The target is NirD, the small subunit of a Streptomyces nitrite reductase. Its binding site is a largely hydrophobic stretch of strands, bordered by loops and helical residues.

Target sequence: MNTTTSGAVLQLLLGEDWLPICDRSALIPGRGVAALLPDGRQAALFVDRGGRTYAIDNRDPYSGAQVLSRGLTGTRDGRAFVASPLLKQCFDLETGRCLDDDAVAVTVYASRLAH

Starting binder, a nanobody: DVQLVESGGGLVQAGGSLRVSCAASGRTSSTFVMGWFRQAPGKEREFVAAITWSGGITYYADSVKGRFTISRDSAKNTVYLQMNSLKPEDTAVYYCAAMYSLLLGGDRIVDNADYWGQGTQVTVSS

Structure prediction before any mutation:
Amino acid sequence: MNTTTSGAVLQLLLGEDWLPICDRSALIPGRGVAALLPDGRQAALFVDRGGRTYAIDNRDPYSGAQVLSRGLTGTRDGRAFVASPLLKQCFDLETGRCLDDDAVAVTVYASRLAH
Amino acid sequence: DVQLVESGGGLVQAGGSLRVSCAASGRTSSTFVMGWFRQAPGKEREFVAAITWSGGITYYADSVKGRFTISRDSAKNTVYLQMNSLKPEDTAVYYCAAMYSLLLGGDRIVDNADYWGQGTQVTVSS
Repeated sequence: MNTTTSGAVLQLLLGEDWLPICDRSALIPGRGVAALLPDGRQAALFVDRGGRTYAIDNRDPYSGAQVLSRGLTGTRDGRAFVASPLLKQCFDLETGRCLDDDAVAVTVYASRLAH
Repeated sequence: DVQLVESGGGLVQAGGSLRVSCAASGRTSSTFVMGWFRQAPGKEREFVAAITWSGGITYYADSVKGRFTISRDSAKNTVYLQMNSLKPEDTAVYYCAAMYSLLLGGDRIVDNADYWGQGTQVTVSS
């Protein structure tokens, strides 16, 4: 039942290249993973119950800390989000926008699963 | 493809210092995270240090922090690991690695390197 995601690789678009970031098996619904990228940024990686992947910047713009992968995930008004573990601001996983502050957003990385 | 060649390993007394090098060739992308891992007999390979090719951002395992320094020379396409205050528990084969990302899992760093060198032995005698 659960073998079709085995062997799939999460890729992020960095610059012009789709780079293989990790095996899909490293992602567990409800549990984010941080990835250090070659340019020094960190991506926070998530997967939902339906198998969709999300990648946003790991840096919490309010604190400056690389913590969003450790945040609690949830859904609000049909939108998937992660709440910062430090200051509790919620960021939309698809758009990167803070749910309660239109002036703040985090970078979203285009992501895909490839075999 | 990338080829990685380590050098500089050897036998050293506890408290001493050693510098290992990793020369990269055949690279098709300058966007790797470069790092060092080590494996002692009977143990799993463990992370030691990493450096981003861009920006020079470094990360260290807690067991080596303050004693080891990773650095790079972009002109020579080479990464160095300076190992000071060596201890017998640092004895291991040291492997150079290139990866498109380094996974950080709470207190654990997951090995997902795409390219590996053949390793260089470091032996620290008491």

All structures and outcomes here are computed predictions about the interface, not measurements. Numbering is sequential along each chain, and residues belong to the binder unless marked as the target's.

## Mutant 1

Thr52 in CDR2 touches target Leu36, Pro38 and Gly40, while Leu102 in CDR3 packs against target Leu36 and pairs backbones with it. Is T52D with L102M predicted to strengthen or weaken binding?

To weaken it greatly. No reliable pose emerges, possibly because aspartate's charge suits this nonpolar patch poorly.

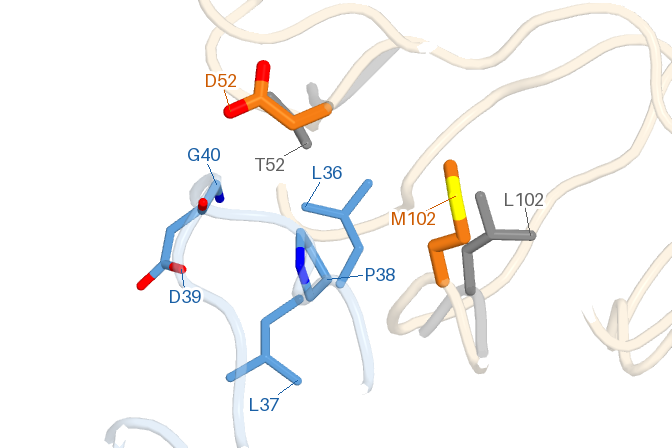
T52D and L102M overlaid on the earlier pose near target Leu36 and Pro38, with old side chains gray, new ones orange and target residues blue. Dashes in these pictures mark polar contacts in a single prediction; the text goes by what most predictions agree on, which may be fewer bonds.

## Mutant 2

Thr31 in CDR1 grazes target Leu19 and Pro38, and Gly105 has no steady contact. How is T31N with G105R expected to fare?

Binding likely improves, making this the best design so far. Asn31 hydrogen-bonds to target Asp17 and rests on target Leu19, while Arg105 bonds to the target's Ala26 backbone. Together these seem to outweigh contacts lost by Thr52 and Ser54.

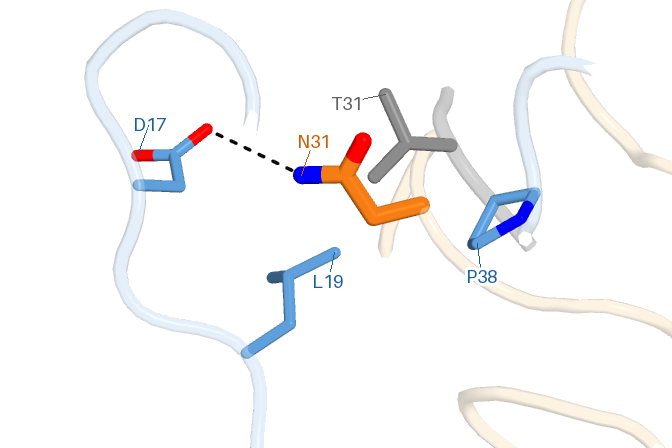
T31N beside target Asp17, Leu19 and Pro38.

## Mutant 3

Arg105 bonds to target Ala26, and Gly106 brushes target Arg70. What affinity change is expected from R105G with G106D?

None to speak of, so neither is kept. Neither new residue holds a contact, though Val33 gains one with target Leu36. Arg105's bond appears dispensable.

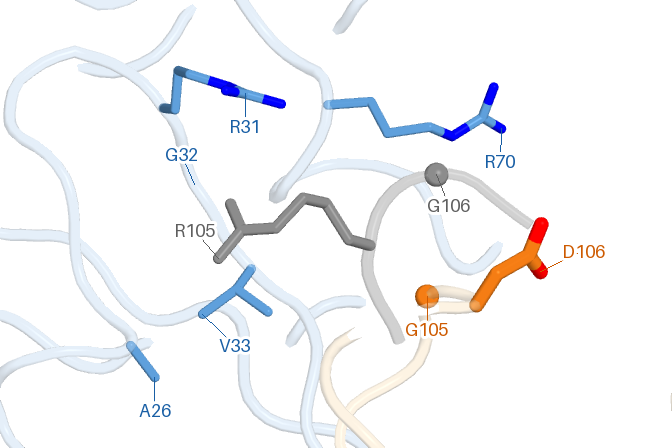
R105G and G106D near target Ala26 and Arg70.

## Mutant 4

Tyr100 lies against target Leu19 and Pro20, and Leu102 against target Leu36. Is Y100K with L102W worth pursuing?

No, predicted binding is far worse. Lys100 leaves target Leu19 but forms a salt bridge with target Asp23, and Trp102 retains leucine's contacts. Tryptophan's bulk may be at fault.

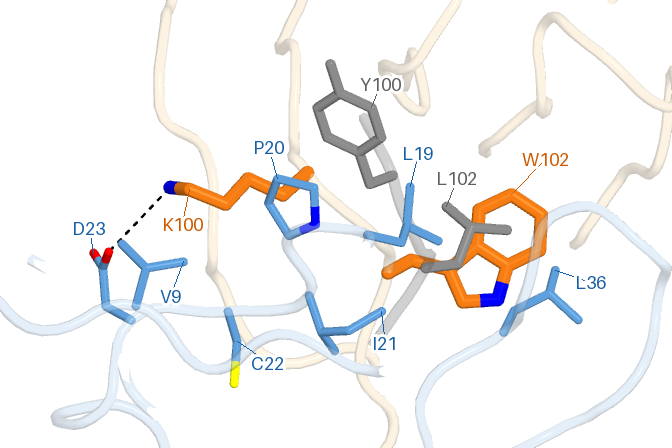
Y100K and L102W with target Pro20, Asp23 and Leu36.

## Mutant 5

Asn31 contacts target Asp17 and Leu19, and Leu102 target Leu36. Should N31R with L102Y be a priority?

No, modelled binding falls sharply. Arg31 makes a salt bridge with target Asp17 and Tyr102 holds target Leu36, but Asn112 loses its bond to the target's Ile21 backbone. The larger residues may shift the binder.

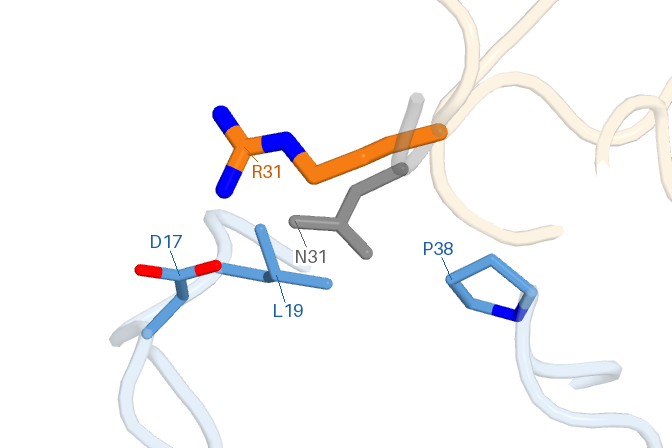
N31R beside target Asp17 and Leu19.

## Mutant 6

Asn31 bonds to target Asp17, and Leu103 nestles among target Cys22, Val33 and Ala35. Is N31S with L103Y predicted to strengthen or weaken binding?

To weaken it severely, leaving no dependable pose. Tyrosine may be too large or polar for that hydrophobic spot.

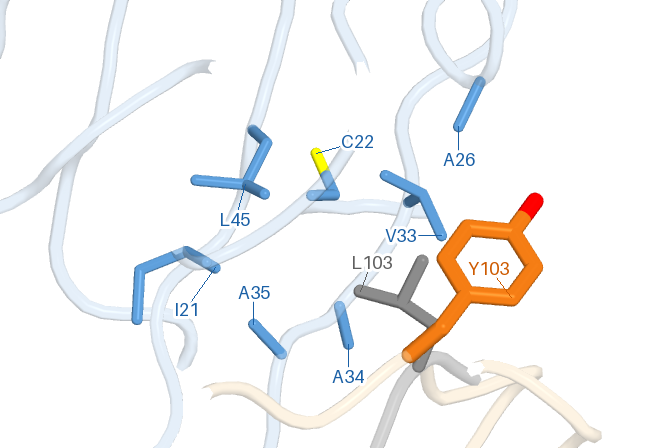
L103Y overlaid on the earlier pose near target Cys22, Val33 and Ala35.

## Mutant 7

Ser101 touches target Ile21 and hydrogen-bonds to its backbone. What outcome is expected for S101W?

Binding is likely much impaired. Trp101 bonds to the target's Pro20 backbone and touches target Ile21 and Pro38, while Asn31 loses target Leu19. There is probably too little room for so large a ring.

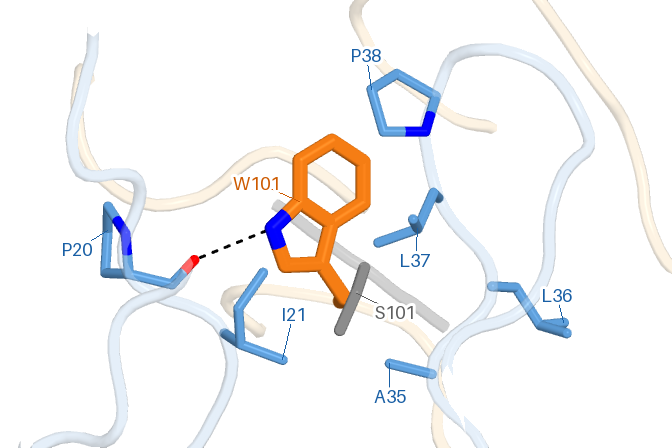
S101W among target Pro20, Ile21 and Pro38.

## Mutant 8

Gly55 has no steady partner, and Ser101 bonds to target Ile21. What affinity change is expected from G55T with S101A?

An increase, and both are carried forward. Thr55 bonds to the target's Pro38 backbone and touches target Asp39. Ala101 still packs against target Ile21 without the hydrogen bond, suggesting that small size matters more there than a hydroxyl.

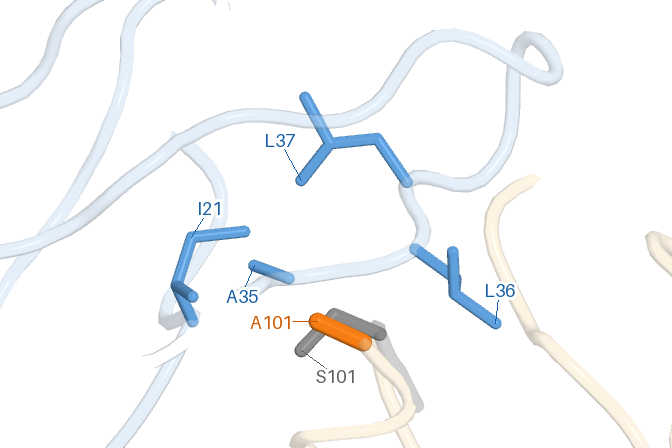
S101A beside target Ile21.

## Mutant 9

Asn31 now touches target Leu19 and Pro38, and Thr55 target Pro38 and Asp39. Is N31I with T55V worth pursuing?

No, it is predicted to bind far worse. Ile31 holds no contact, and Val55 only grazes target Pro38. Valine resembles threonine in shape but lacks its hydroxyl, so lost hydrogen bonding plausibly contributes.

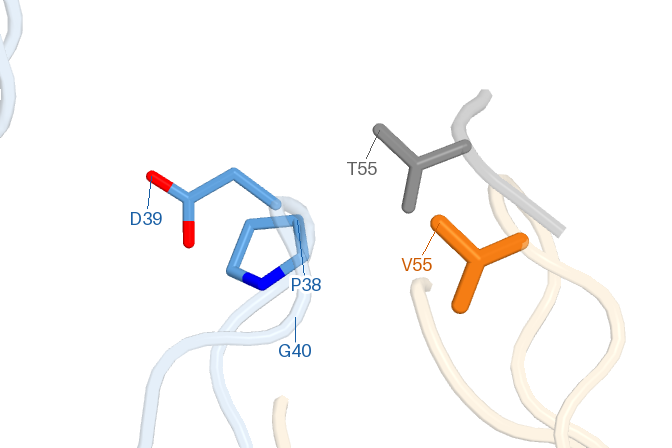
T55V near target Pro38 and Asp39.

## Mutant 10

Leu102 and Leu104 pair backbones with target Leu36 and Ala34, respectively. Does L102Y with L104T deserve priority?

No, computed binding drops steeply. Both backbone bonds survive, so the contacts leave the drop unexplained.

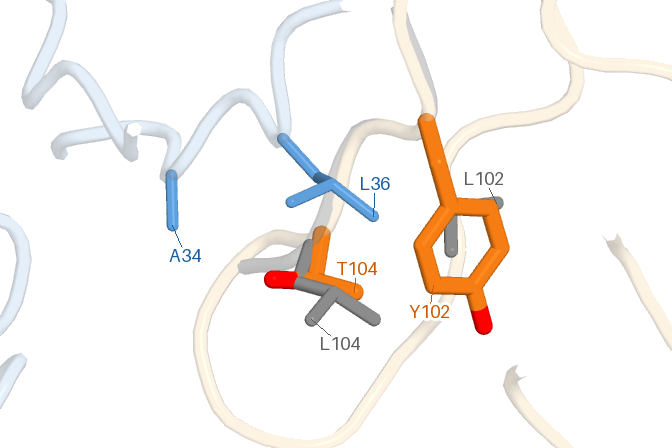
L102Y and L104T along target Ala34 and Leu36.

## Mutant 11

Arg105 bonds to target Ala26 and touches target Ile28 and Arg31. Is R105Y predicted to strengthen or weaken binding?

Neither, so arginine stays. Tyr105 also bonds to the target's Ala26 backbone and leans on target Val33 instead, apparently an even trade.

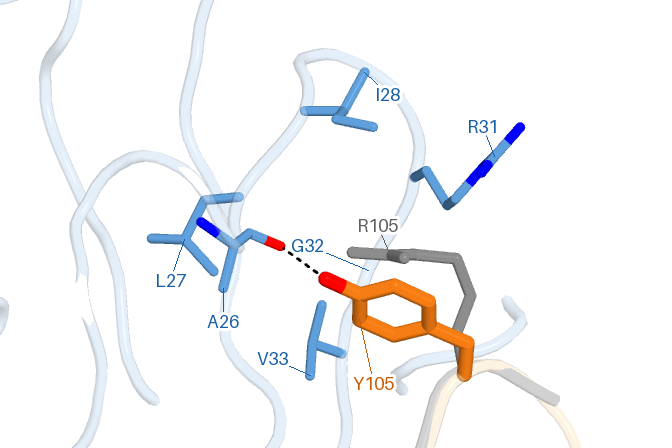
R105Y among target Ala26, Ile28, Arg31 and Val33.

## Mutant 12

Leu102 sits on target Leu36, and Gly106's backbone now bonds to target Arg70. How is L102V with G106A expected to compare with the best design so far?

Binding is likely impaired. Val102 retains leucine's contacts, but Ala106 loses target Arg70. That bond may need glycine's flexibility, or the shorter valine may pack less well.

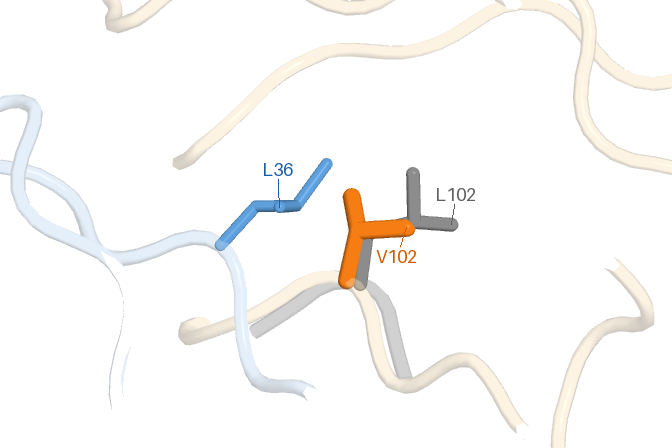
L102V against target Leu36.

## Mutant 13

Leu104 pairs backbones with target Ala34. What affinity change is expected from L104I?

An increase, giving a new best design so far. The backbone bond persists, and Arg105 replaces Leu103 against target Val33. Beta-branched isoleucine favors extended backbones and may steady the pairing.

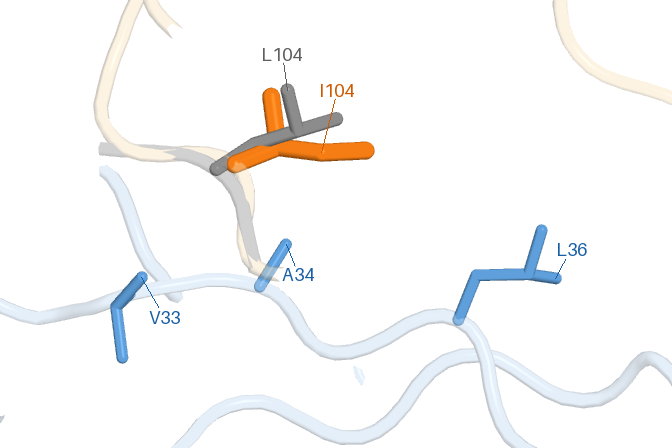
L104I beside target Val33, Ala34 and Leu36.

## Mutant 14

Tyr100 covers target Leu19, Pro20 and Ile21, and Asp107 forms a salt bridge with target Arg70. Is Y100K with D107T worth pursuing?

Not for binding, which is predicted to stay about level, so neither is kept. Lys100 retains target Pro20 and Ile21, while Thr107 loses the bridge. This tolerance points to L102W as the likelier problem in mutant 4.

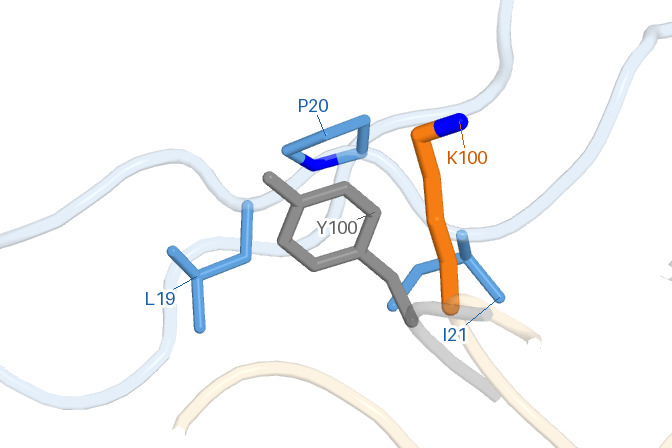
Y100K near target Leu19, Pro20 and Ile21.

## Mutant 15

Leu102 meets target Leu36, and Leu103 target Cys22 and Ala35. Should L102N with L103F be prioritized?

No, predicted binding falls a long way. Asn102 retains leucine's contacts and Phe103 also reaches target Ile21, Val33 and Leu45, but Gly106 and Asp107 lose target Arg70. The ring may displace the loop, and polar asparagine may suit target Leu36 poorly.

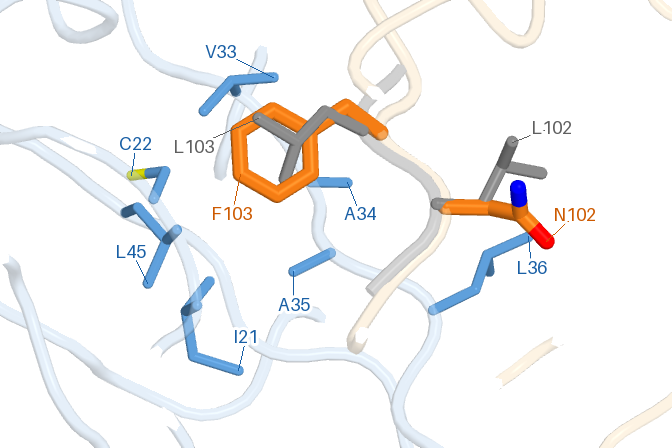
L102N and L103F with target Cys22, Ala35, Leu36 and Leu45.

## Mutant 16

Leu102 and Ile104 pair with target Leu36 and Ala34. Is L102V with I104D predicted to strengthen or weaken binding?

To weaken it. Both backbone bonds remain, but Thr55 and Ile57 lose packing against target Asp39 and Gly40. A shorter side chain or a charge beside this hydrophobic strand could be responsible.

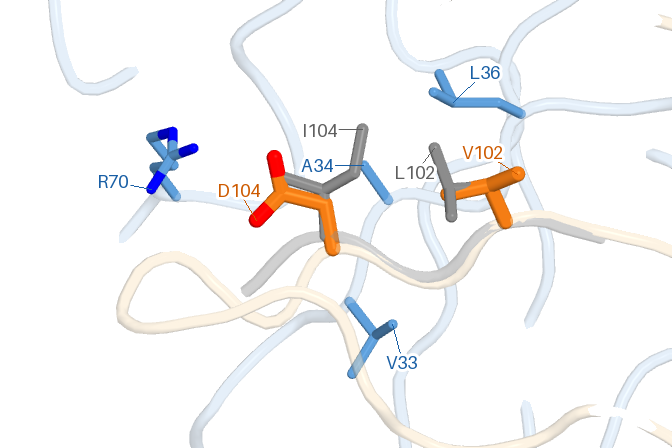
L102V and I104D along target Ala34 and Leu36.

## Mutant 17

Ser29 has no steady contact, and Ile57 touches target Gly40. What outcome is expected for S29L with I57V?

Binding likely improves, and both are kept. Leu29 also lacks a steady contact, and Val57 still touches target Gly40. Ser54 replaces Thr55 in bonding to target Pro38, and Asp107's salt bridge disappears. These shifts do not clearly explain the gain.

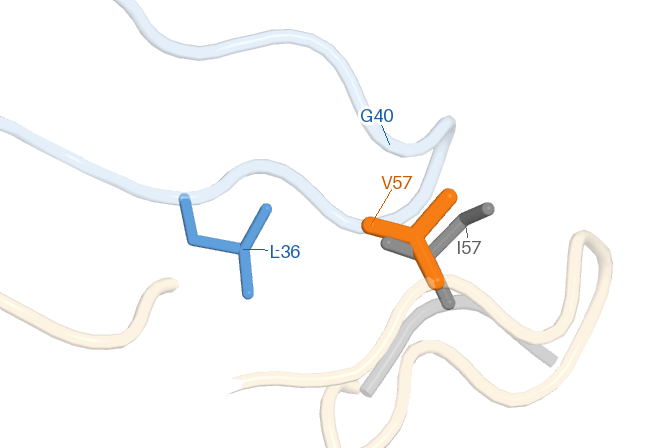
I57V near target Leu36 and Gly40.

## Mutant 18

Leu102 packs against target Leu36, while Asn112 bonds to the target's Ile21 backbone and touches target Cys22. What affinity change is expected from L102Y with N112D?

A large decrease. Tyr102 keeps its backbone bond but loses the packing, and Asp112 touches only target Met1. Aspartate lacks asparagine's hydrogen-bond donor, which may explain the lost bond.

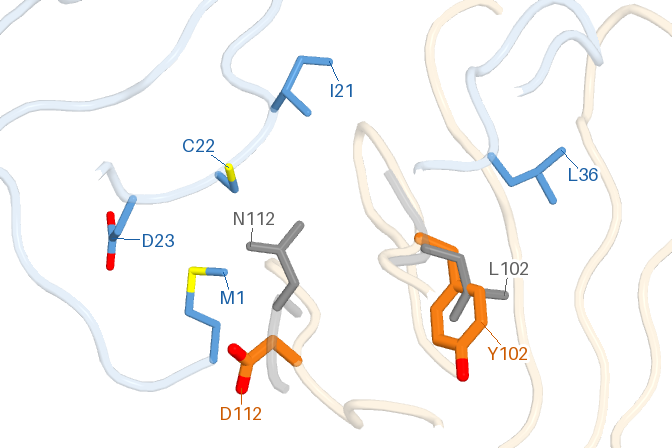
L102Y and N112D with target Met1, Ile21, Cys22 and Leu36.

## What does this target want from a binder?

The best design overall is mutant 17, which carries S29L, T31N, G55T, I57V, S101A, L104I and G105R. It is predicted to bind far better than the start, with a confidently modelled interface.

Final sequence: DVQLVESGGGLVQAGGSLRVSCAASGRTLSNFVMGWFRQAPGKEREFVAAITWSTGVTYYADSVKGRFTISRDSAKNTVYLQMNSLKPEDTAVYYCAAMYALLIRGDRIVDNADYWGQGTQVTVSS

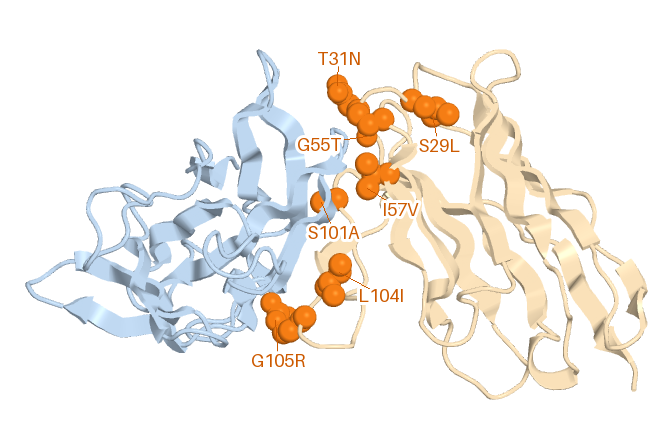
The final complex, with the target pale blue, the binder pale orange and changed side chains as orange spheres.

The predictions favor a CDR3 that pairs backbones with target Ala34 and Leu36 and offers medium-sized aliphatic side chains: Leu102, Leu103 and Ile104. They also favor a small residue at 101 and keeping Asn112, both beside target Ile21. Around this core, polar Asn31 meets target Leu19, while Thr52, Ser54, Thr55 and Val57 hold the target loop from Pro38 to Gly40. Positions 100, 105 and 107 appear more forgiving.

The predictions argue against tryptophan at 101, aromatic rings at 102 or 103, aspartate at 52, 104 or 112, and making 31 and 55 both hydrophobic. Of these, only S101W is tested alone. Every mutant replacing Leu102 fares worse, though each carries a second mutation. Preserving the fit along the target strand appears to matter more than adding salt bridges or bulk.